Client: My target is the large ribosomal subunit protein uL22 from Spirochaetota: MPQIRKARKNREEMKMEARAESKFIIVSPKKVWRVTRELRGLTYKNAMEFLREITPKPARIMEKILKSAFFNAIQKDSNLTEDDVVIKTVFVTKGPNYKRMRPRAQGRADIIKKRTSHINVVLGKREEI

The starting design is a 63-residue minibinder: SIIRIMIFYLEDKILNLEEVIEDKEEGYAIDDEEDEPFAPYSIEENKLMRDIFIRIRAILQAQ

The predicted pose of the binder on its target:
């Protein structure tokens, strides 16, 4: 038991992980999740290239969160390049739904549902084979 | 790669339609810019659009 625990701790201490989290983002969790399916396992460089190529709002949101996580990675190891870092985990959960009123003609108002997401990303160092 | 992008945008349209259908069935108005192309159609028309996109996606995935 102690020997196994010690080996596991040393492996974790040698690995870099950098995180970023954004909560209560006004965007559908399903729409974010679909974008995130394309990101897992990519280098940060390739992930940002993909996100720039597509137009949906969740892609802009993911760009910002990934940039924040990459900045945190650089703070831990200033020698990292965009090609040295990979997307390990993107975790998206449903936040609360908000309801908004939109004024319409003749004193009427529409009720609009706004979905929110909580988004958590983990970056790690590219593994060498 | 171009087929992968096409599938991505088809899945985007399918998800947008699913949420538009859900919101209309619950009595909500549609205000999301990405959903606006589907807003003026009926719920049944939105369902037909969704089903067509699902079929196109299946054809592309068989490539």
């Amino acid at each position: 038991m102690p020997q196994i625990r010690k080996a596991r701790k040393n492996r974790e201490e040698m690995k870099m992980e950098a995180r970023a989290e954004s909560k209560f983002i006004i965007v559908s969790p399903k729409k974010v999740w679909r974008v995130t399916r394309e990101l897992r396992g990519l280098t940060y460089k390739n992930a940002m290239e993909f996100l720039r190529e597509i137009t949906p709002k969740p892609a802009r949101i993911m760009e910002k969160i990934l940039k924040s996580a990459f900045f945190n990675a650089i703070q831990k190891d200033s020698n990292l390049t965009e090609d040295d870092v990979v997307i390990k985990t993107v975790f998206v959960t449903k936040g609360p739904n908000y309801k908004r009123m939109r004024p319409r003609a003749q004193g009427r108002a529409d009720i609009i549902k706004k979905r929110t997401s909580h988004i958590n990303v983990v970056l790690g160092k590219r593994e060498e084979i | 790669s171009i087929i992968r992008i096409m599938i991505f945008y088809l899945e985007d349209k399918i998800l947008n339609l699913e949420e538009v259908i859900e919101d209309k069935e619950e009595g909500y108005a549609i205000d999301d810019e990405e959903d606006e192309p589907f807003a003026p159609y009926s719920i049944e028309e939105n369902k037909l659009m969704r089903d067509i996109f699902i079929r196109i996606r299946a054809i592309l995935q068989a490539q």

What does the site look like?

Consultant: It is rich in positive charge. On the target's helices, Lys30, Lys31, Arg34 and Glu38 lie beside a nonpolar patch of Val35, Phe50 and the loop residues Ile54 and Pro56. The binder's first helix runs across this surface toward target Lys113 and Arg115. The binder loop that follows meets the target's strands around Lys99, Arg102 and Asp110 through Lys114. Every structure here, and every gain, loss or lack of change, is calculated rather than measured.

Client: What does E22D do, in the binder's first helix?

Consultant: It is predicted to be tolerated. Binder Glu22 forms salt bridges with target Lys113 and Arg115, while the shorter Asp keeps no lasting contact. Binder Asp23 pairs with the same residues in the starting design, which may make Glu22 dispensable. The starting design remains the current lead.

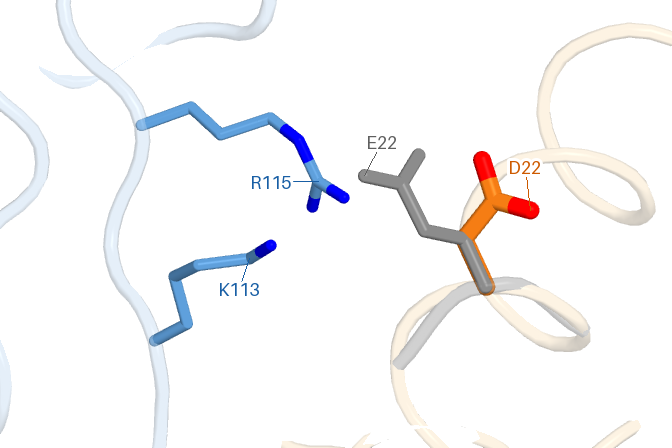
The E22D site with target Lys113 and Arg115, showing the old side chain in gray, the new one in orange and target residues in blue. Throughout, dashed lines are the polar contacts of just the one model drawn; only those that persist from model to model count as bonds in the text.

Client: And D51S, in the second helix?

Consultant: The calculation is indifferent to it. Neither Asp nor Ser at binder position 51 makes a persistent contact with the target, so there is little at the interface to alter. Asp51 stays.

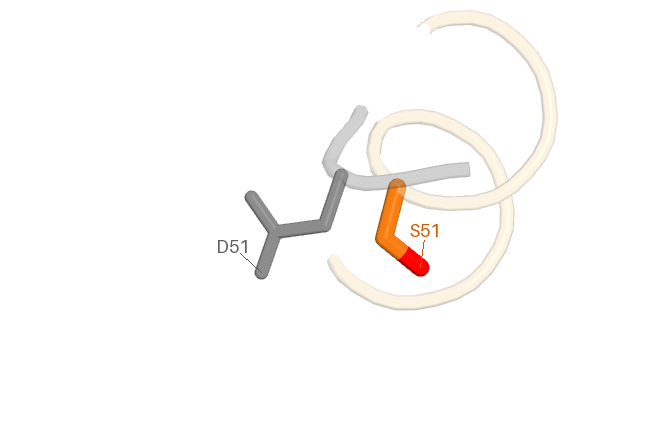
The D51S site, with no target residue near enough to be drawn.

Client: What about L15I, in the first helix?

Consultant: This mutation is predicted to be advantageous, and the variant becomes the current lead. Binder Leu15 rests against target Lys30, Lys31 and Arg34, whose long carbon chains offer a nonpolar surface beneath their charged tips. Ile touches the same residues, so the contacts do not explain the gain. Its branching may simply fit better.

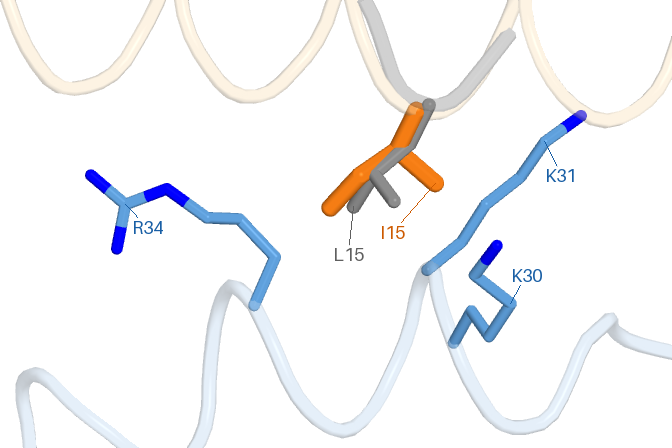
The L15I site with target Lys30, Lys31 and Arg34.

Client: How does F8K fare, in the same helix?

Consultant: It is computed to be about neutral. Binder Phe8 nestles among target Arg34, Val35, Glu38, Phe50, Ile54 and Pro56. Lys gives up that packing for a salt bridge with Glu38. Binder Arg4 loses its own bridge to Glu38, and binder Tyr9 loses its hold on target Ile54 and the Thr55 backbone. However, binder Asp12 and Glu34 gain salt bridges with target Arg34, so new charge pairs may offset the losses. Phe8 is retained.

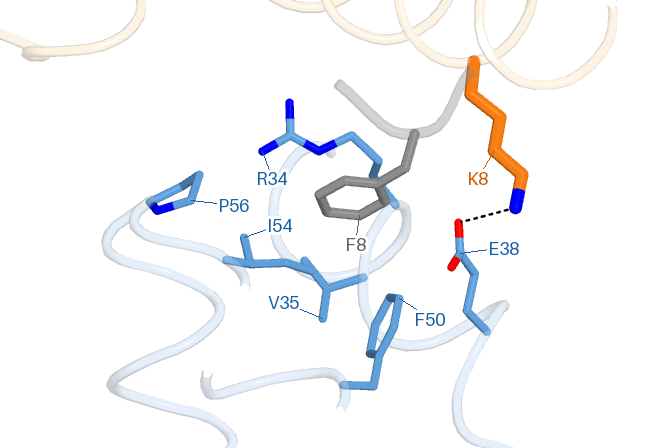
The F8K site with target Arg34, Val35, Glu38, Phe50, Ile54 and Pro56.

Client: What happens with E22Q?

Consultant: It is predicted to be tolerated, and the current lead is unchanged. The uncharged Gln cannot form the salt bridges to target Lys113 and Arg115, and only grazes Arg115. Together with E22D, this suggests that those bridges from binder position 22 contribute little.

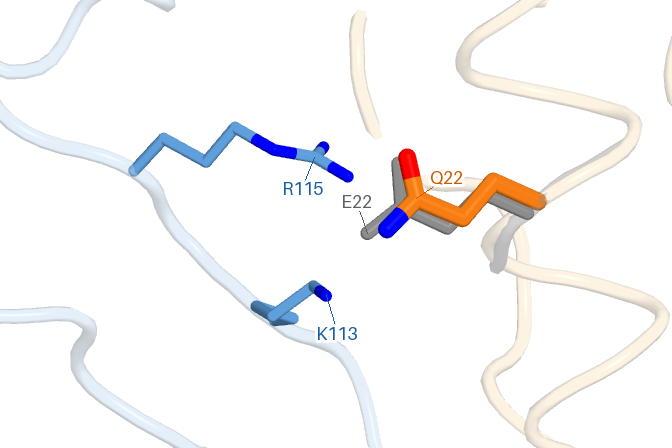
The E22Q site with target Lys113 and Arg115.

Client: And F8I together with E11Q, both in the first helix?

Consultant: The pair is predicted to destabilize the complex and is dropped. Binder Ile8 makes no sustained contact with the patch that Phe fills, and binder Tyr9 comes away from target Ile54, Thr55 and Pro56. Binder Gln11 still lies against target Arg34, but a hydrogen bond to it replaces Glu11's salt bridges with Arg34 and Arg37. Unlike F8K, this variant seems to lose packing without compensation, though the cost cannot be assigned to either mutation alone.

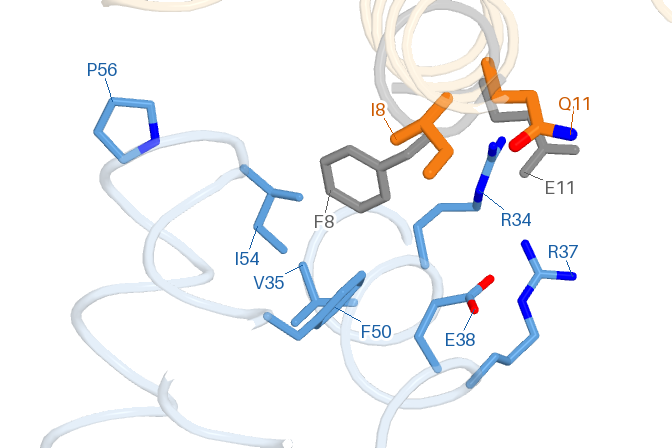
The F8I and E11Q sites with target Arg34, Val35, Arg37, Glu38, Phe50, Ile54 and Pro56.

Client: What does D12I do, a little further along that helix?

Consultant: The calculation favors it, so Ile12 joins Ile15 in the current lead. Going into this mutation, binder Asp12 only brushes target Pro56 and lacks the salt bridge to Arg34 that it has in the starting design. Ile sits against both Arg34 and Pro56. The likely lesson is that this spot suits a nonpolar side chain better than a poorly paired charge, even beside an arginine.

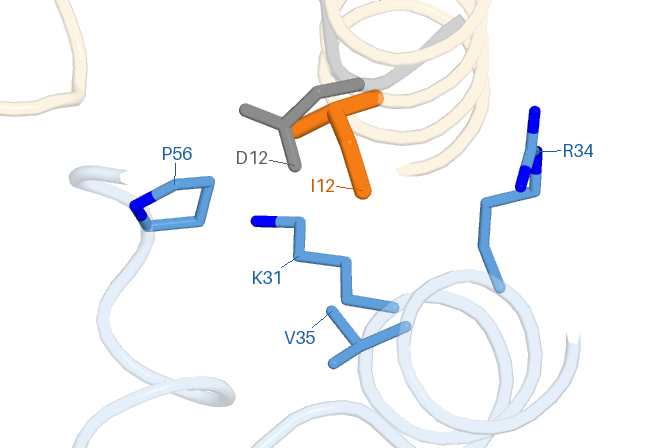
The D12I site with target Lys31, Arg34, Val35 and Pro56.

Client: How about E11D by itself?

Consultant: It is computed to make little difference and is not adopted. Like Glu, the shorter Asp at binder position 11 lies against target Arg34 and forms salt bridges with Arg34 and Arg37, so either acid appears to reach. Elsewhere, binder Asp32 loses a bridge to target Arg102 without evident cost.

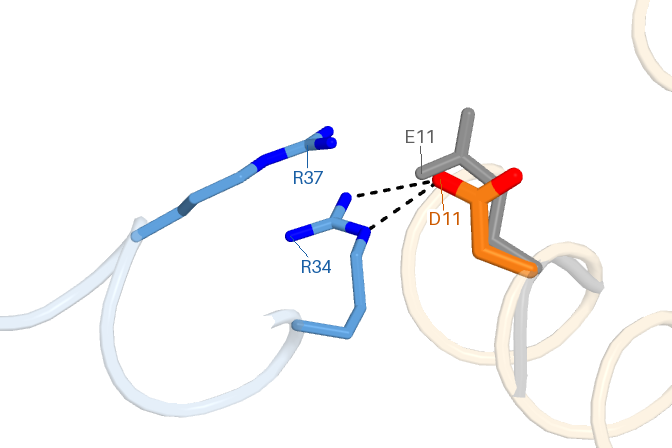
The E11D site with target Arg34 and Arg37.

Client: And E19R, also in the first helix?

Consultant: That mutation is predicted to be damaging. Binder Glu19 hydrogen bonds to target Ser28 and forms salt bridges with Lys31 and Arg115. Arg still leans on Arg115, but loses those polar links and places a positive charge close to Lys31 and Arg115. Repulsion in place of attraction probably explains the result, despite a new contact between binder Ile12 and target Lys31. Glu19 stays.

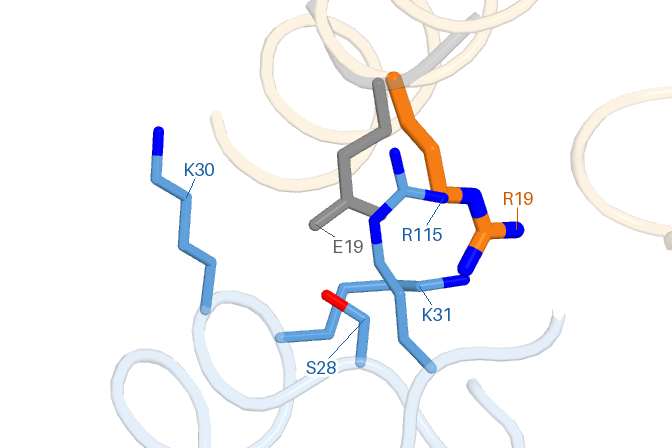
The E19R site with target Ser28, Lys30, Lys31 and Arg115.

Client: What if E11D is combined with N16D in that helix?

Consultant: Together they are predicted to stabilize the complex, and both enter the current lead. Binder Asp16 keeps Asn's packing against target Lys31 and turns a hydrogen bond into a salt bridge. Binder Ile12 also gains contact with Lys31, while binder Asp11 holds on to target Arg34 but not Arg37. Since E11D alone is neutral in the same background, N16D is the likelier source of the gain, although the two could cooperate.

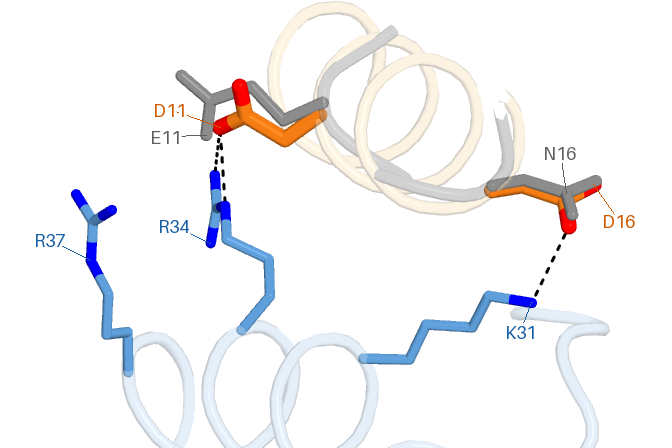
The E11D and N16D sites with target Lys31, Arg34 and Arg37.

Client: What about D11Y with D31N, which is in the binder's loop?

Consultant: This variant is computed to be unfavorable, so both aspartates remain. Binder Tyr11 lies against target Arg34 but cannot form the salt bridge. Binder Asn31 keeps its contact with target Ile112, but trades salt bridges with Arg102 and Lys114 for a hydrogen bond to Arg102. Removing two negative charges from such a positive site is a plausible cause, though their separate effects are unknown.

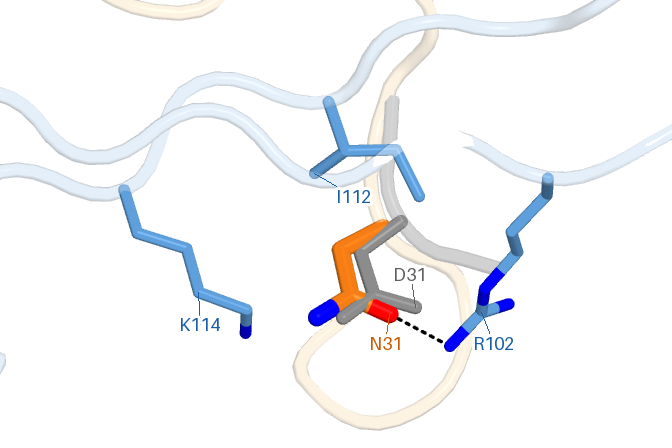
The D31N site with target Arg102, Ile112 and Lys114.

Client: And D32S, next door in the loop?

Consultant: It is neither favored nor disfavored by the calculation. Binder Asp32 forms salt bridges with target Arg102 and Arg104, whereas Ser only skims Arg102. Elsewhere, binder Ile5 gains a contact with target Phe50. That may compensate, or the loop's bridges may be worth little in competition with water. The current lead keeps Asp32.

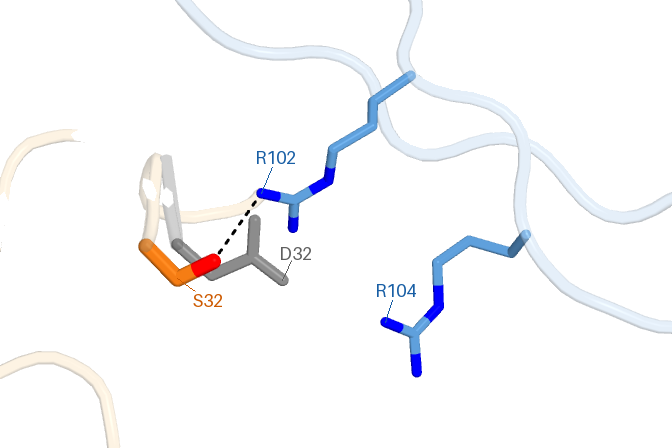
The D32S site with target Arg102 and Arg104.

Client: How do F8M and I12T fare together?

Consultant: They are predicted to be severely damaging, and neither is kept. Binder Met8 preserves much of Phe's packing but loses target Pro56. Binder Thr12, smaller and more polar than Ile, loses target Lys31 and hardly reaches Arg34. Binder Tyr9 also lets go of target Ile54 and the Thr55 backbone. The neighboring nonpolar contacts seem to loosen together, but this variant cannot show which mutation matters more.

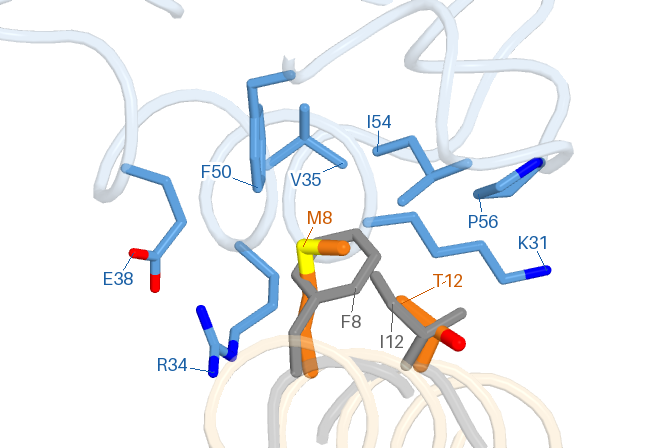
The F8M and I12T sites with target Lys31, Arg34, Val35, Glu38, Phe50, Ile54 and Pro56.

Client: What does E26Q do, near the end of the first helix?

Consultant: The predicted stability of the complex is about the same, and Glu26 stays. Its salt bridge with target Lys113 becomes a hydrogen bond from Gln, and binder Ile5 picks up a contact with target Phe50. A neutral polar partner seems sufficient here, perhaps because other binder acids also face Lys113.

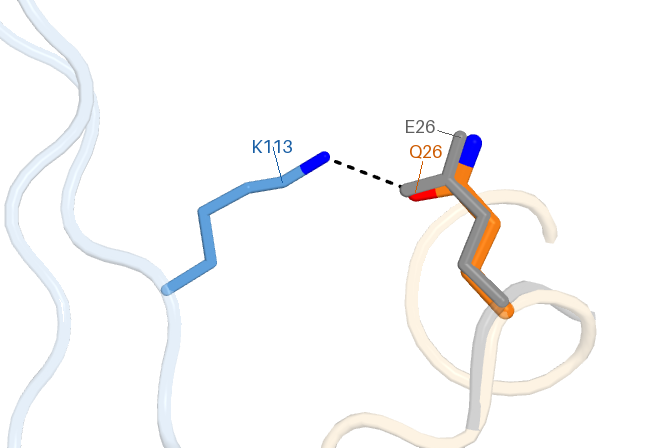
The E26Q site with target Lys113.

Client: And E34M, in the binder's loop?

Consultant: It is predicted to be tolerated, without displacing the current lead. Binder Glu34 makes only glancing contact with target Lys114, and Met finds no steady partner. There appears to be little to lose here, and the nonpolar side chain adds no packing.

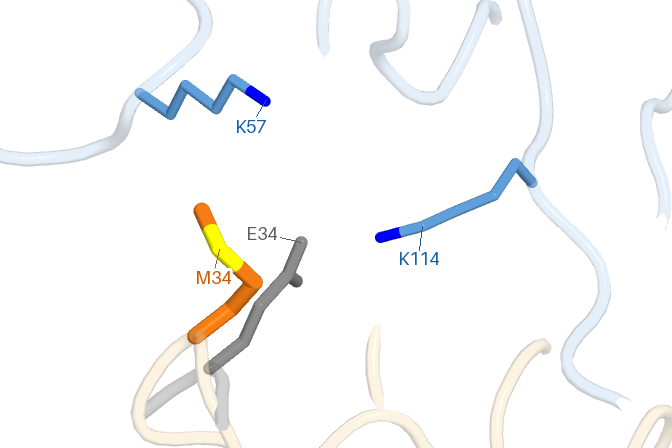
The E34M site with target Lys57 and Lys114.

Client: What about R4K, early in the first helix?

Consultant: The mutation is computed to be essentially neutral. Arg and Lys at binder position 4 both form a salt bridge with target Glu38, so either positive side chain appears to serve. Arg4 is retained.

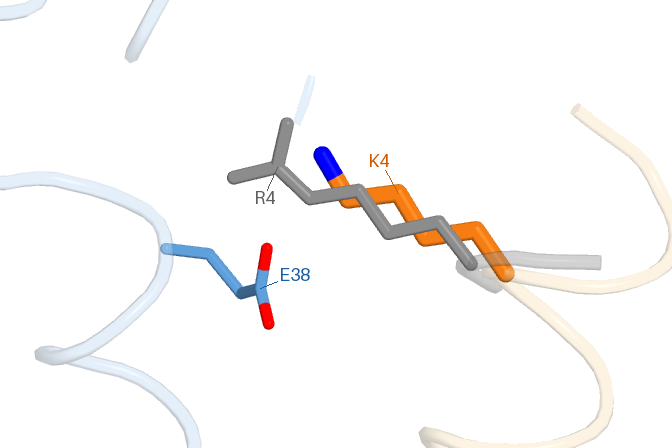
The R4K site with target Glu38.

Client: Which design comes out best overall?

Consultant: The one carrying E11D, D12I, L15I and N16D. It is predicted to be far more favorable than the starting design, and its interface is modelled with confidence.

Its sequence is: SIIRIMIFYLDIKIIDLEEVIEDKEEGYAIDDEEDEPFAPYSIEENKLMRDIFIRIRAILQAQ

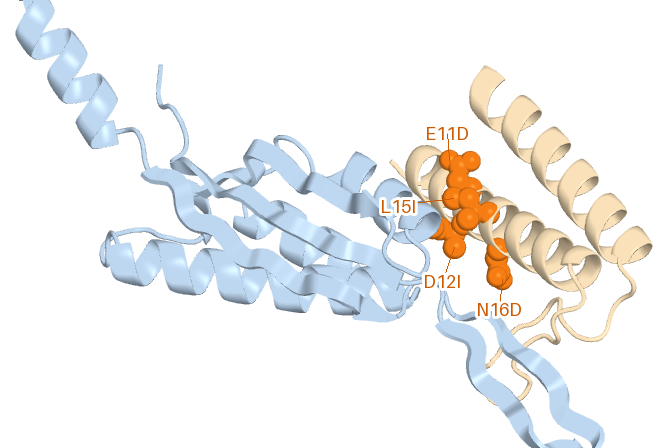
The whole final complex, with the target in pale blue, the binder in pale orange and the side chains that differ from the start as orange spheres.

Client: So what does this target want from a binder?

Consultant: The predictions favor a helix with nonpolar contacts flanked by acids. Binder Ile12 and Ile15 cover the carbon chains of target Lys30, Lys31 and Arg34, while binder Phe8 and Tyr9 cover the patch around target Ile54 and Pro56. Lys is tolerated at binder position 8, where it finds target Glu38.

Around these, the predictions favor acids at binder positions 16 and 19, facing target Lys31 and Arg115, and probably at 11, facing Arg34, and 31, facing Arg102 and Lys114. In the loop, binder Tyr28 rests on target Lys99, Ile111 and Lys113, and binder Ala29 hydrogen bonds with the Ile111 backbone, though no variant probes either. Binder position 4 accepts Arg or Lys, and positions 22, 26, 32, 34 and 51 tolerate the individual changes tried.

The calculations argue against a positive charge at binder position 19, removing the acids at 11 and 31 together, and giving up packing at position 8 while also weakening the contacts at 11 or 12.